# A nanobody against the nucleoid-associated protein DEG43_13155

How does a binder grip a surface where acidic and greasy side chains sit side by side, next to a loop that offers little but backbone? That is the problem posed by this site on DEG43_13155, a nucleoid-associated protein from Actinomycetota. All structures here are models, and their binding effects are computed rather than measured.

Target sequence: MNLGSILGAAQDMQAKVVESQQRLAAATVQGQSGGGAVQIDVNGGFQFQRVKIDPSVIDANDPEMLEDLILAALHDCSAQVEAAQSRENPVGGLDLGGLGGLGGLFGG

Starting nanobody: QVQLVESGGGSVQAGGSLRLSCAASGNISSFGVVGWFRQAPGKEREGVAALLVKLRAPYYADSVKGRFTVSLDNAKNTVYLQMNSLKPEDTALYYCAAAAKYRLRRLFTPEFYQYWGQGTQVTVSA

Here is the predicted structure of the unmutated complex.
């Protein structure tokens, strides 16, 4: 087995991982709850970009309503990011070189 | 005093459809949430669908997602449950319930709901 061929294959794989990370960072997805009353934009690397809250769910006398809506929207963000990561590289859910969110997949 | 009256139950063959209605005596837009629950003989009452009334945001139990649709007709003061692709497992007494406020984590928790209808029977034969 040729060491040069093994090294070349490893370099090619690393280049593919970097390209995947760049595409994921450029891809925005949206989590939501309450039929869109809370919307959170996040990219494929788990970088949160925007929060929009419908004023009708802002009630100082009932903050738990908004807290539940925000938490649900964050959970939906996680689902959307995971789907985006799977579409980009279905096999690359393994730790192959630094995809955003890999700690959540392999280490909690 | 708020009263909820369900209607539209009946018997249907598997694969069939029914539409349940929940008519409110008061202003249904004053509620935070209207939920549909069901109880089969010998089983606990379980959540089926819920509608966040002002947001018109529907939520469904996994067992009915894609088959059931909840909606609101404000003019008729009525919430509907359209049930498609019915299965024998859907056989139950169906209840409409309402609460003044909602919590997303408690949409399918019967104890959270303040007002209840008396139920309408749905029977799905094989």
């Amino acid at each position: 087995m040729n060491l040069g061929s093994i090294l070349g294959a490893a370099q090619d794989m690393q280049a593919k991982v970097v390209e995947s990370q760049q595409r994921l960072a450029a891809a925005t997805v949206q989590g939501q709850s309450g039929g869109g009353a809370v919307q959170i934009d996040v990219n494929g690397g788990f970088q949160f970009q925007r929060v929009k809250i419908d004023p009708s769910v802002i009630d100082a006398n009932d903050p738990e309503m908004l807290e539940d809506l925000i938490l649900a929207a964050l959970h939906d963000c996680s689902a959307q990011v995971e789907a985006a990561q799977s579409r980009e590289n279905p096999v690359g859910g393994l730790d192959l070189g630094g995809l955003g969110g890999l700690g959540g997949l392999f280490g909690g | 005093q708020v009263q909820l009256v369900e209607s539209g139950g009946g018997s249907v063959q598997a694969g069939g459809s029914l539409r349940l209605s929940c008519a409110a005596s008061g202003n249904i837009s004053s509620f935070g949430v209207v939920g549909w629950f069901r109880q089969a003989p010998g089983k606990e009452r379980e959540g089926v669908a819920a509608l966040l009334v002002k947001l018109r945001a529907p939520y469904y139990a996994d067992s009915v997602k894609g088959r059931f649709t909840v909606s609101l007709d404000n003019a008729k003061n009525t919430v509907y449950l359209q049930m498609n692709s019915l299965k024998p497992e859907d056989t139950a007494l169906y209840y409409c319930a309402a609460a003044a406020k909602y919590r997303l984590r408690r949409l399918f928790t019967p104890e959270f709901y303040q007002y209840w209808g008396q139920g309408t029977q749905v029977t799905v034969s094989a």

Numbering runs sequentially along each chain, without an antibody scheme. The nanobody's CDR2 faces the target's Gly34 loop, while CDR3 meets the helix bearing Glu64, Met65, Asp68 and Leu69. Each substitution is made in the best design so far and compared with it.

## The Met65 patch and the glycine loop

What is the expected affinity change for Tyr102→His?

Prediction: A large decrease. Tyr102, in the binder's CDR3, rests against the target's Met65. With histidine, the model finds no reliable placement for the nanobody. A smaller, more polar ring is probably a poor partner for methionine.

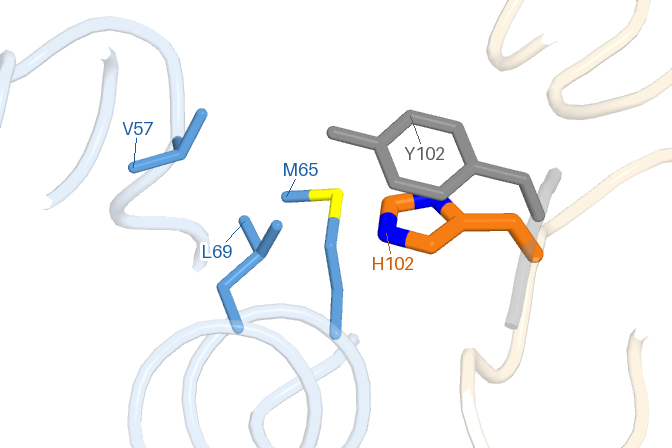
Tyr102→His near Val57, Met65 and Leu69, with the old side chain gray, the new one orange and target residues blue. In every panel, a dashed line is a polar contact in that particular model; the discussion ignores those that don't recur across predictions.

Is Tyr59→Ser likely to hurt the interaction with the target?

Prediction: Yes, it likely does. Tyr59, in CDR2, hydrogen-bonds to the backbone of the target's Gly34. Serine keeps a hydroxyl but presumably cannot reach as far, and the binding mode becomes uncertain.

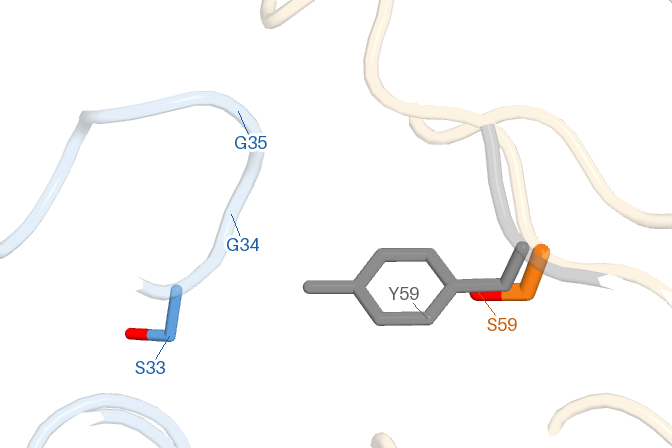
Tyr59→Ser beside the target's Ser33, Gly34 and Gly35.

Is Tyr102→Asp an upgrade over the best design so far?

Prediction: No, it is a downgrade. Tyrosine's contact with the target's Met65 gives way to a complex that cannot be modelled with confidence. A short carboxylate seems ill suited to a greasy spot on an acidic helix.

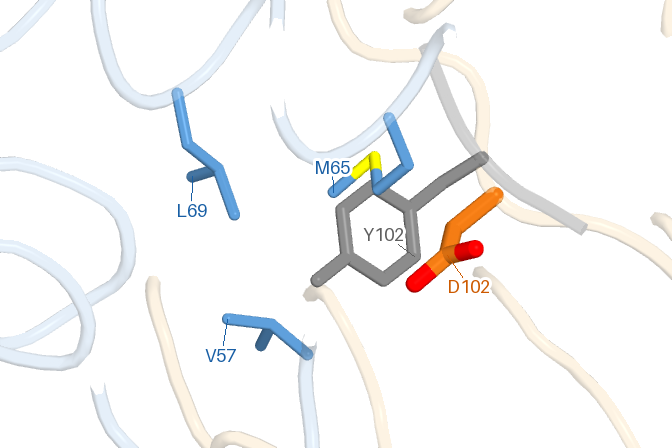
Tyr102→Asp near the target's Val57, Met65 and Leu69.

Does Tyr102→Arg enhance binding?

Prediction: No, it reduces binding sharply, again leaving no dependable docking. A positive charge might seem attractive near so many acids, but the tyrosine's partner is the target's nonpolar Met65. Neither charge works here, so the starting design stays.

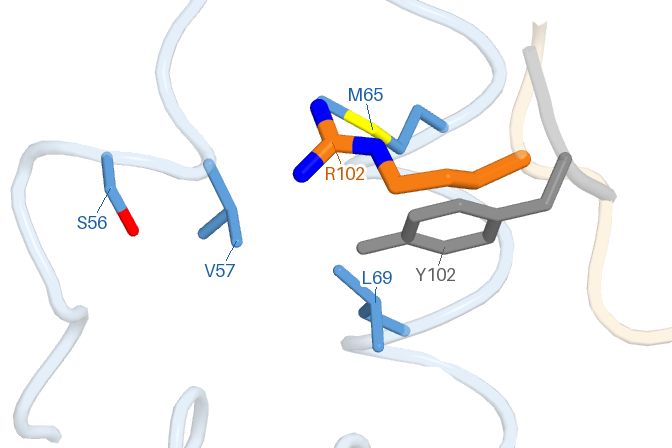
Tyr102→Arg, overlaid on the earlier design's pose, near the target's Ser56, Val57, Met65 and Leu69.

What affinity change is expected for Tyr102→Leu?

Prediction: An increase. Leucine keeps the contact with the target's Met65, although the binder's Leu104 loses touch with Asp68. The contacts alone do not explain the gain, but a compact hydrocarbon may nestle against methionine better than a ring does. Leu102 is carried forward.

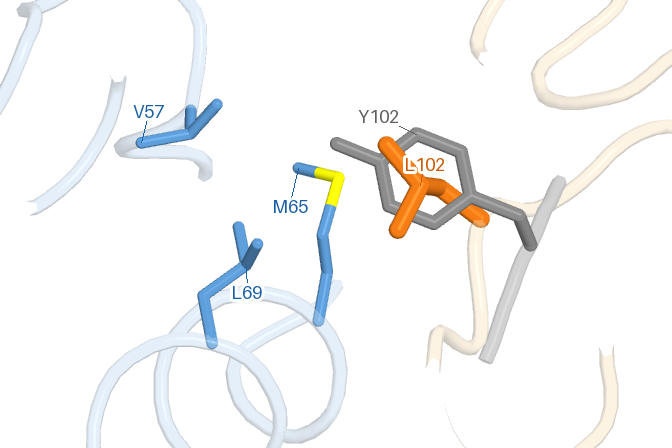
Tyr102→Leu near the target's Val57, Met65 and Leu69.

## The helix around Asp68

Would Arg105→Leu hurt the interaction?

Prediction: No, it should help. Arg105, in CDR3, forms salt bridges with the target's Glu64 and Asp68 in the starting model, but in the Leu102 design it merely leans on Asp68. Leucine keeps that contact and adds a hydrogen bond to Asp68 through its own backbone, perhaps by letting the loop sit closer. Leu105 is kept.

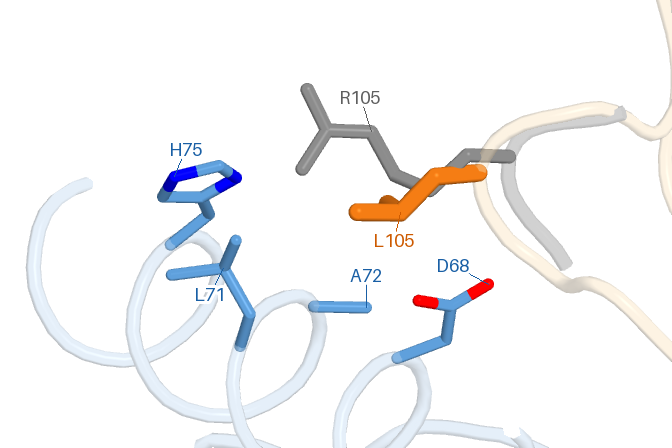
Arg105→Leu near the target's Asp68, Leu71, Ala72 and His75.

Is Leu105→Lys an upgrade for binding?

Prediction: No, it is a step down. Leucine's backbone hydrogen bond and close contact with the target's Asp68 disappear, and lysine only grazes Asp68 and Leu71. An opposite charge nearby evidently does not guarantee a salt bridge.

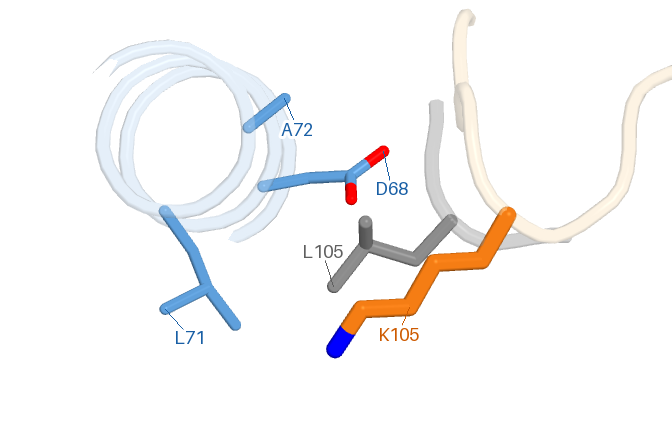
Leu105→Lys near the target's Asp68, Leu71 and Ala72.

## CDR2 and the glycine loop

Does Tyr59→Arg strengthen binding?

Prediction: No, it weakens it greatly. In the best design so far, Tyr59 both lies against the target's Gly34 and hydrogen-bonds to its backbone. Arginine can donate hydrogen bonds too, yet yields no convincing complex, possibly because its flexible chain cannot position a donor as a rigid ring does.

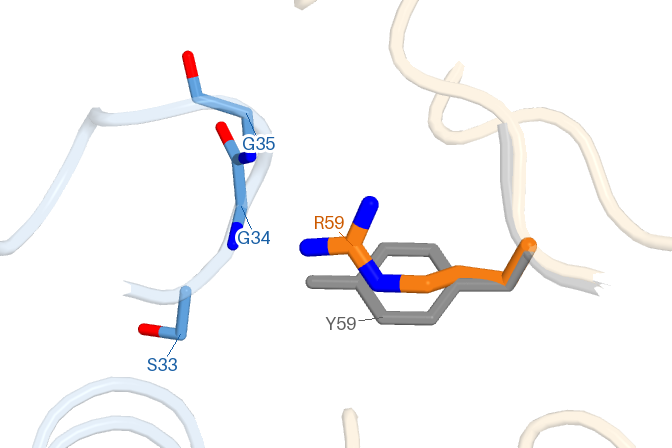
Tyr59→Arg, overlaid on the earlier design's pose, beside the target's Ser33, Gly34 and Gly35.

How is affinity expected to change with Leu55→Tyr?

Prediction: It falls steeply. Leu55, in CDR2, fits against the target's Gly34, Ala37 and Val57, whereas the tyrosine variant has no well-defined placement. This small nonpolar patch may not accommodate a long aromatic side chain.

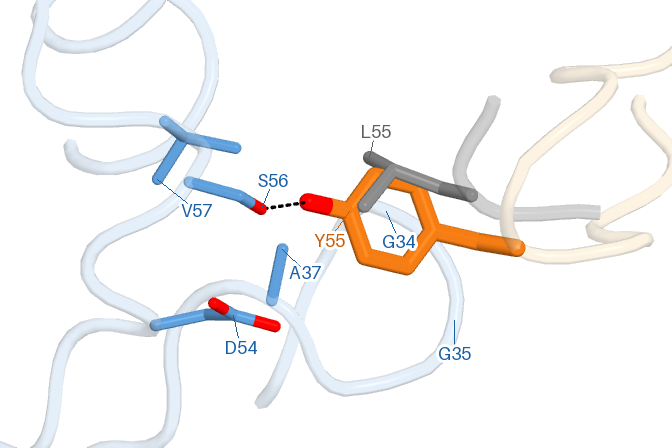
Leu55→Tyr near the target's Gly34, Gly35, Ala37, Asp54, Ser56 and Val57.

Is Tyr59→Phe likely to harm the interaction?

Prediction: Yes, badly. Phenylalanine keeps the ring but lacks the hydroxyl that bonds to the backbone of the target's Gly34, and the model no longer settles on a binding mode. Together with serine and arginine, this suggests that ring and hydroxyl are both needed, so Tyr59 stays.

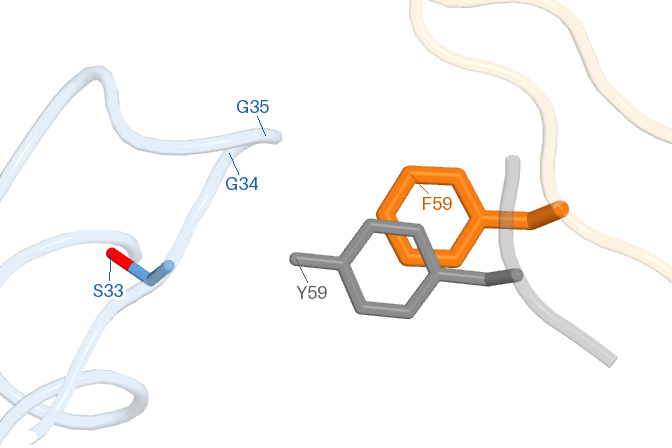
Tyr59→Phe beside the target's Ser33, Gly34 and Gly35.

## CDR3 along the helix

Does Leu102→Val improve on the best design so far?

Prediction: No, it is a downgrade. Valine still touches the target's Met65, and the binder's Leu104 gains contact with Asp68. However, Leu105 loses its contact and backbone hydrogen bond with Asp68, and the binder's Leu52 leaves Gly34. The shorter side chain may shift how the nanobody sits.

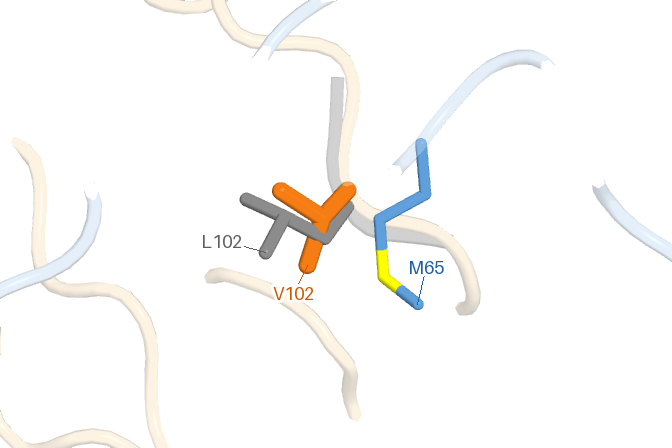
Leu102→Val beside the target's Met65.

Does Leu104→Ile enhance binding?

Prediction: No, binding is essentially unaltered. Leu104 touches the target's Leu69 and Ala72 and hydrogen-bonds to Asp68 through its backbone. Isoleucine touches the same residues without that bond. The binder's Leu105 also loses its backbone bond to Asp68, and its Ala57 slips off Gly34. The contacts do not explain why this costs so little. Leu104 stays.

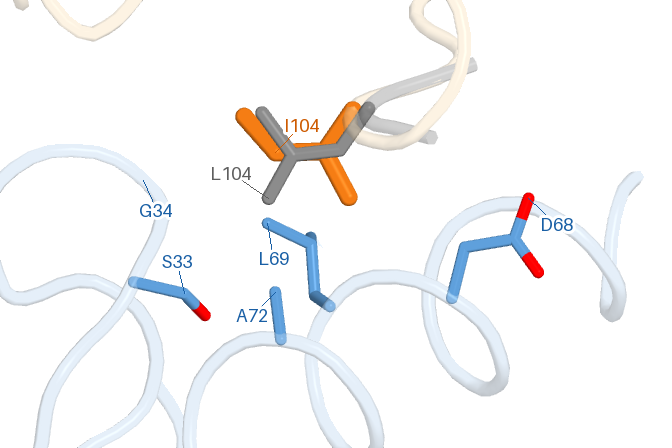
Leu104→Ile near the target's Ser33, Gly34, Asp68, Leu69 and Ala72.

What is the expected affinity change for the reversal Leu102→Tyr?

Prediction: A large decrease. Tyrosine still meets the target's Met65, while the binder's Lys101 and Leu104 pick up Asp62 and Asp68, respectively. As with valine, though, Leu105 loses its hold on Asp68 and Leu52 leaves Gly34. Touching methionine is apparently not enough, since the side chain's shape seems to govern how other residues land.

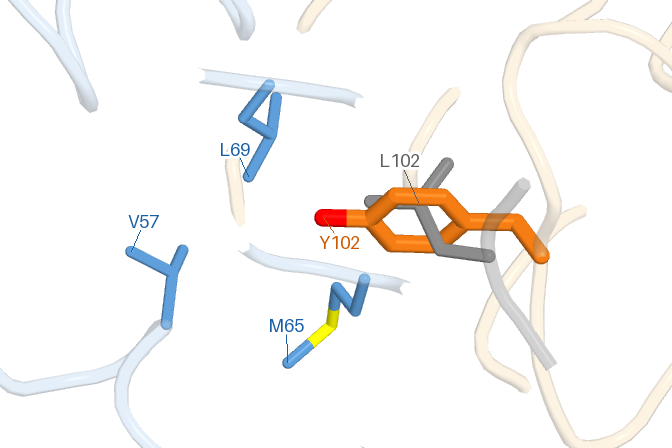
Leu102→Tyr near the target's Val57, Met65 and Leu69.

Is Leu104→Glu likely to hurt the interaction?

Prediction: No, it should actually help. Glutamate preserves the contacts with the target's Leu69 and Ala72 and the backbone hydrogen bond to Asp68. It also reaches Ser33 and hydrogen-bonds to the backbone of Gly34. Its hydrocarbon stem probably stands in for leucine while its tip accepts a bond that neither leucine nor isoleucine can.

Elsewhere, the binder's Tyr59 gains a hydrogen bond to the Gly35 backbone, Leu102 reaches Leu69 and Arg103 meets Asp68, although its Ala57 leaves Gly34. Glu104 is carried forward.

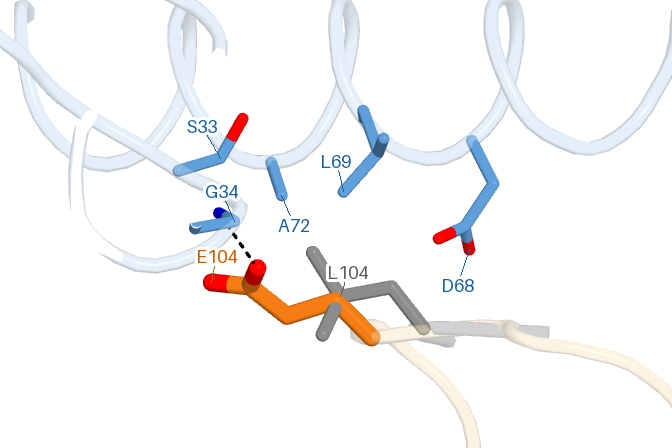
Leu104→Glu near the target's Ser33, Gly34, Asp68, Leu69 and Ala72.

Is the reversal Leu105→Arg an upgrade?

Prediction: No, it is a major downgrade. Leu105 now lies along the target's Asp68, Leu71, Ala72 and His75, with its backbone bonded to Asp68. Arginine leaves the docking unresolved. As the lysine result also suggests, this partly greasy stretch seems to prefer hydrocarbon to a long, charged side chain.

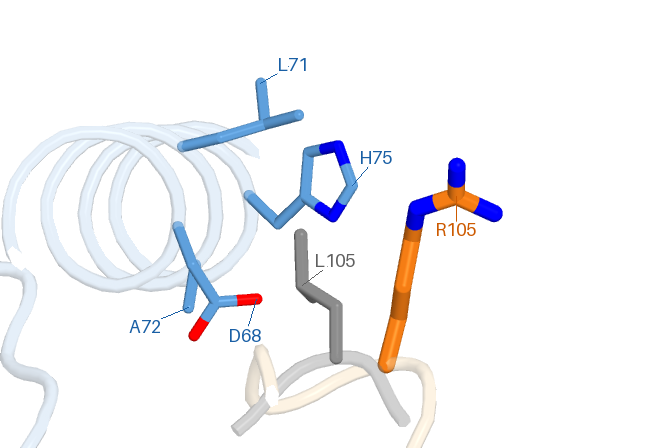
Leu105→Arg, overlaid on the earlier design's pose, near the target's Asp68, Leu71, Ala72 and His75.

Does Arg103→Lys enhance binding?

Prediction: No, it reduces binding greatly. Arg103 forms salt bridges with the target's Asp62 and Glu64 and lies against Glu64 and Asp68, whereas lysine only brushes Asp68. The binder's Lys101 gains a salt bridge to Glu64, but Leu102 loses Met65, Glu104 loses Leu69, and Leu105 loses its backbone bond to Asp68. Arginine's broad guanidinium group probably spans the acids in a way that lysine's amine cannot.

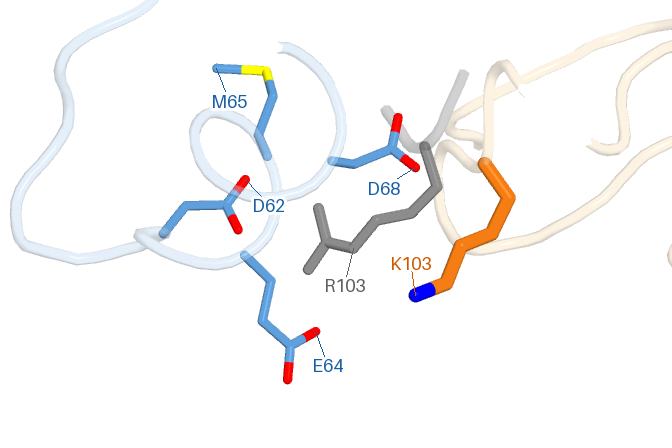
Arg103→Lys near the target's Asp62, Glu64, Met65 and Asp68.

## The Ala37 and Val57 patch

What affinity change is expected for Leu55→Ile?

Prediction: A large decrease. Leucine's fit against the target's Gly34, Ala37 and Val57 gives way to an uncertain complex. Isoleucine matches it in size and greasiness but branches nearer the backbone. Given that tyrosine also fares poorly, shape probably matters here.

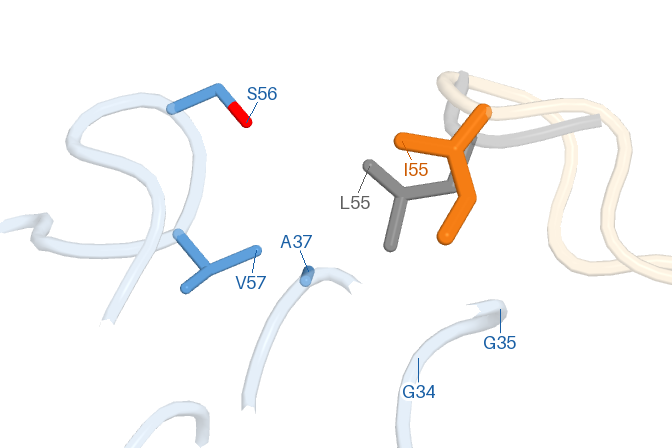
Leu55→Ile, overlaid on the earlier design's pose, near the target's Gly34, Gly35, Ala37, Ser56 and Val57.

## What the target wants

The best design overall carries Tyr102→Leu/Leu104→Glu/Arg105→Leu. It is predicted to bind far better than the starting nanobody, and its interface is modelled with confidence.

Final nanobody: QVQLVESGGGSVQAGGSLRLSCAASGNISSFGVVGWFRQAPGKEREGVAALLVKLRAPYYADSVKGRFTVSLDNAKNTVYLQMNSLKPEDTALYYCAAAAKLRELRLFTPEFYQYWGQGTQVTVSA

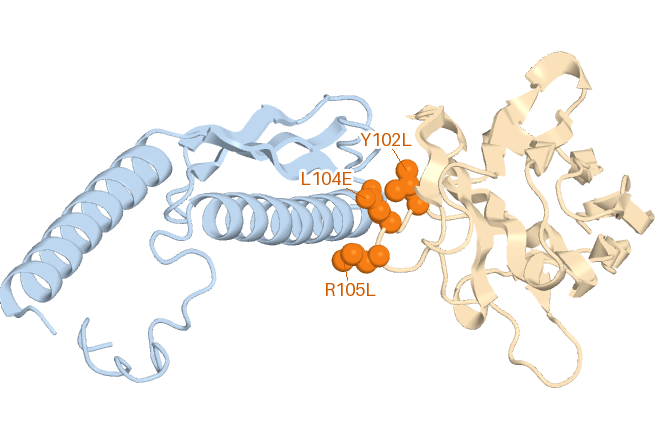
The final complex, with the target pale blue, the binder pale orange and side chains that differ from the start as orange spheres.

The predictions favor leucine at the binder's position 55 against the target's Ala37 and Val57, at 102 against Met65 and Leu69, and at 105 along Leu71, Ala72 and His75. At the target's glycine loop, they favor side chains that can hydrogen-bond to backbone, namely Tyr59 and Glu104, with Leu52 resting alongside. Arg103 supplies the salt bridges to Asp62 and Glu64, while the binder's backbone at 104 and 105 engages Asp68.

They argue against charge at 102 or positive charge at 105, however acidic the helix looks, and against rings at 55 or 102. Even conservative swaps are predicted to be costly where the fit is specific: isoleucine at 55, phenylalanine at 59, valine at 102 and lysine at 103.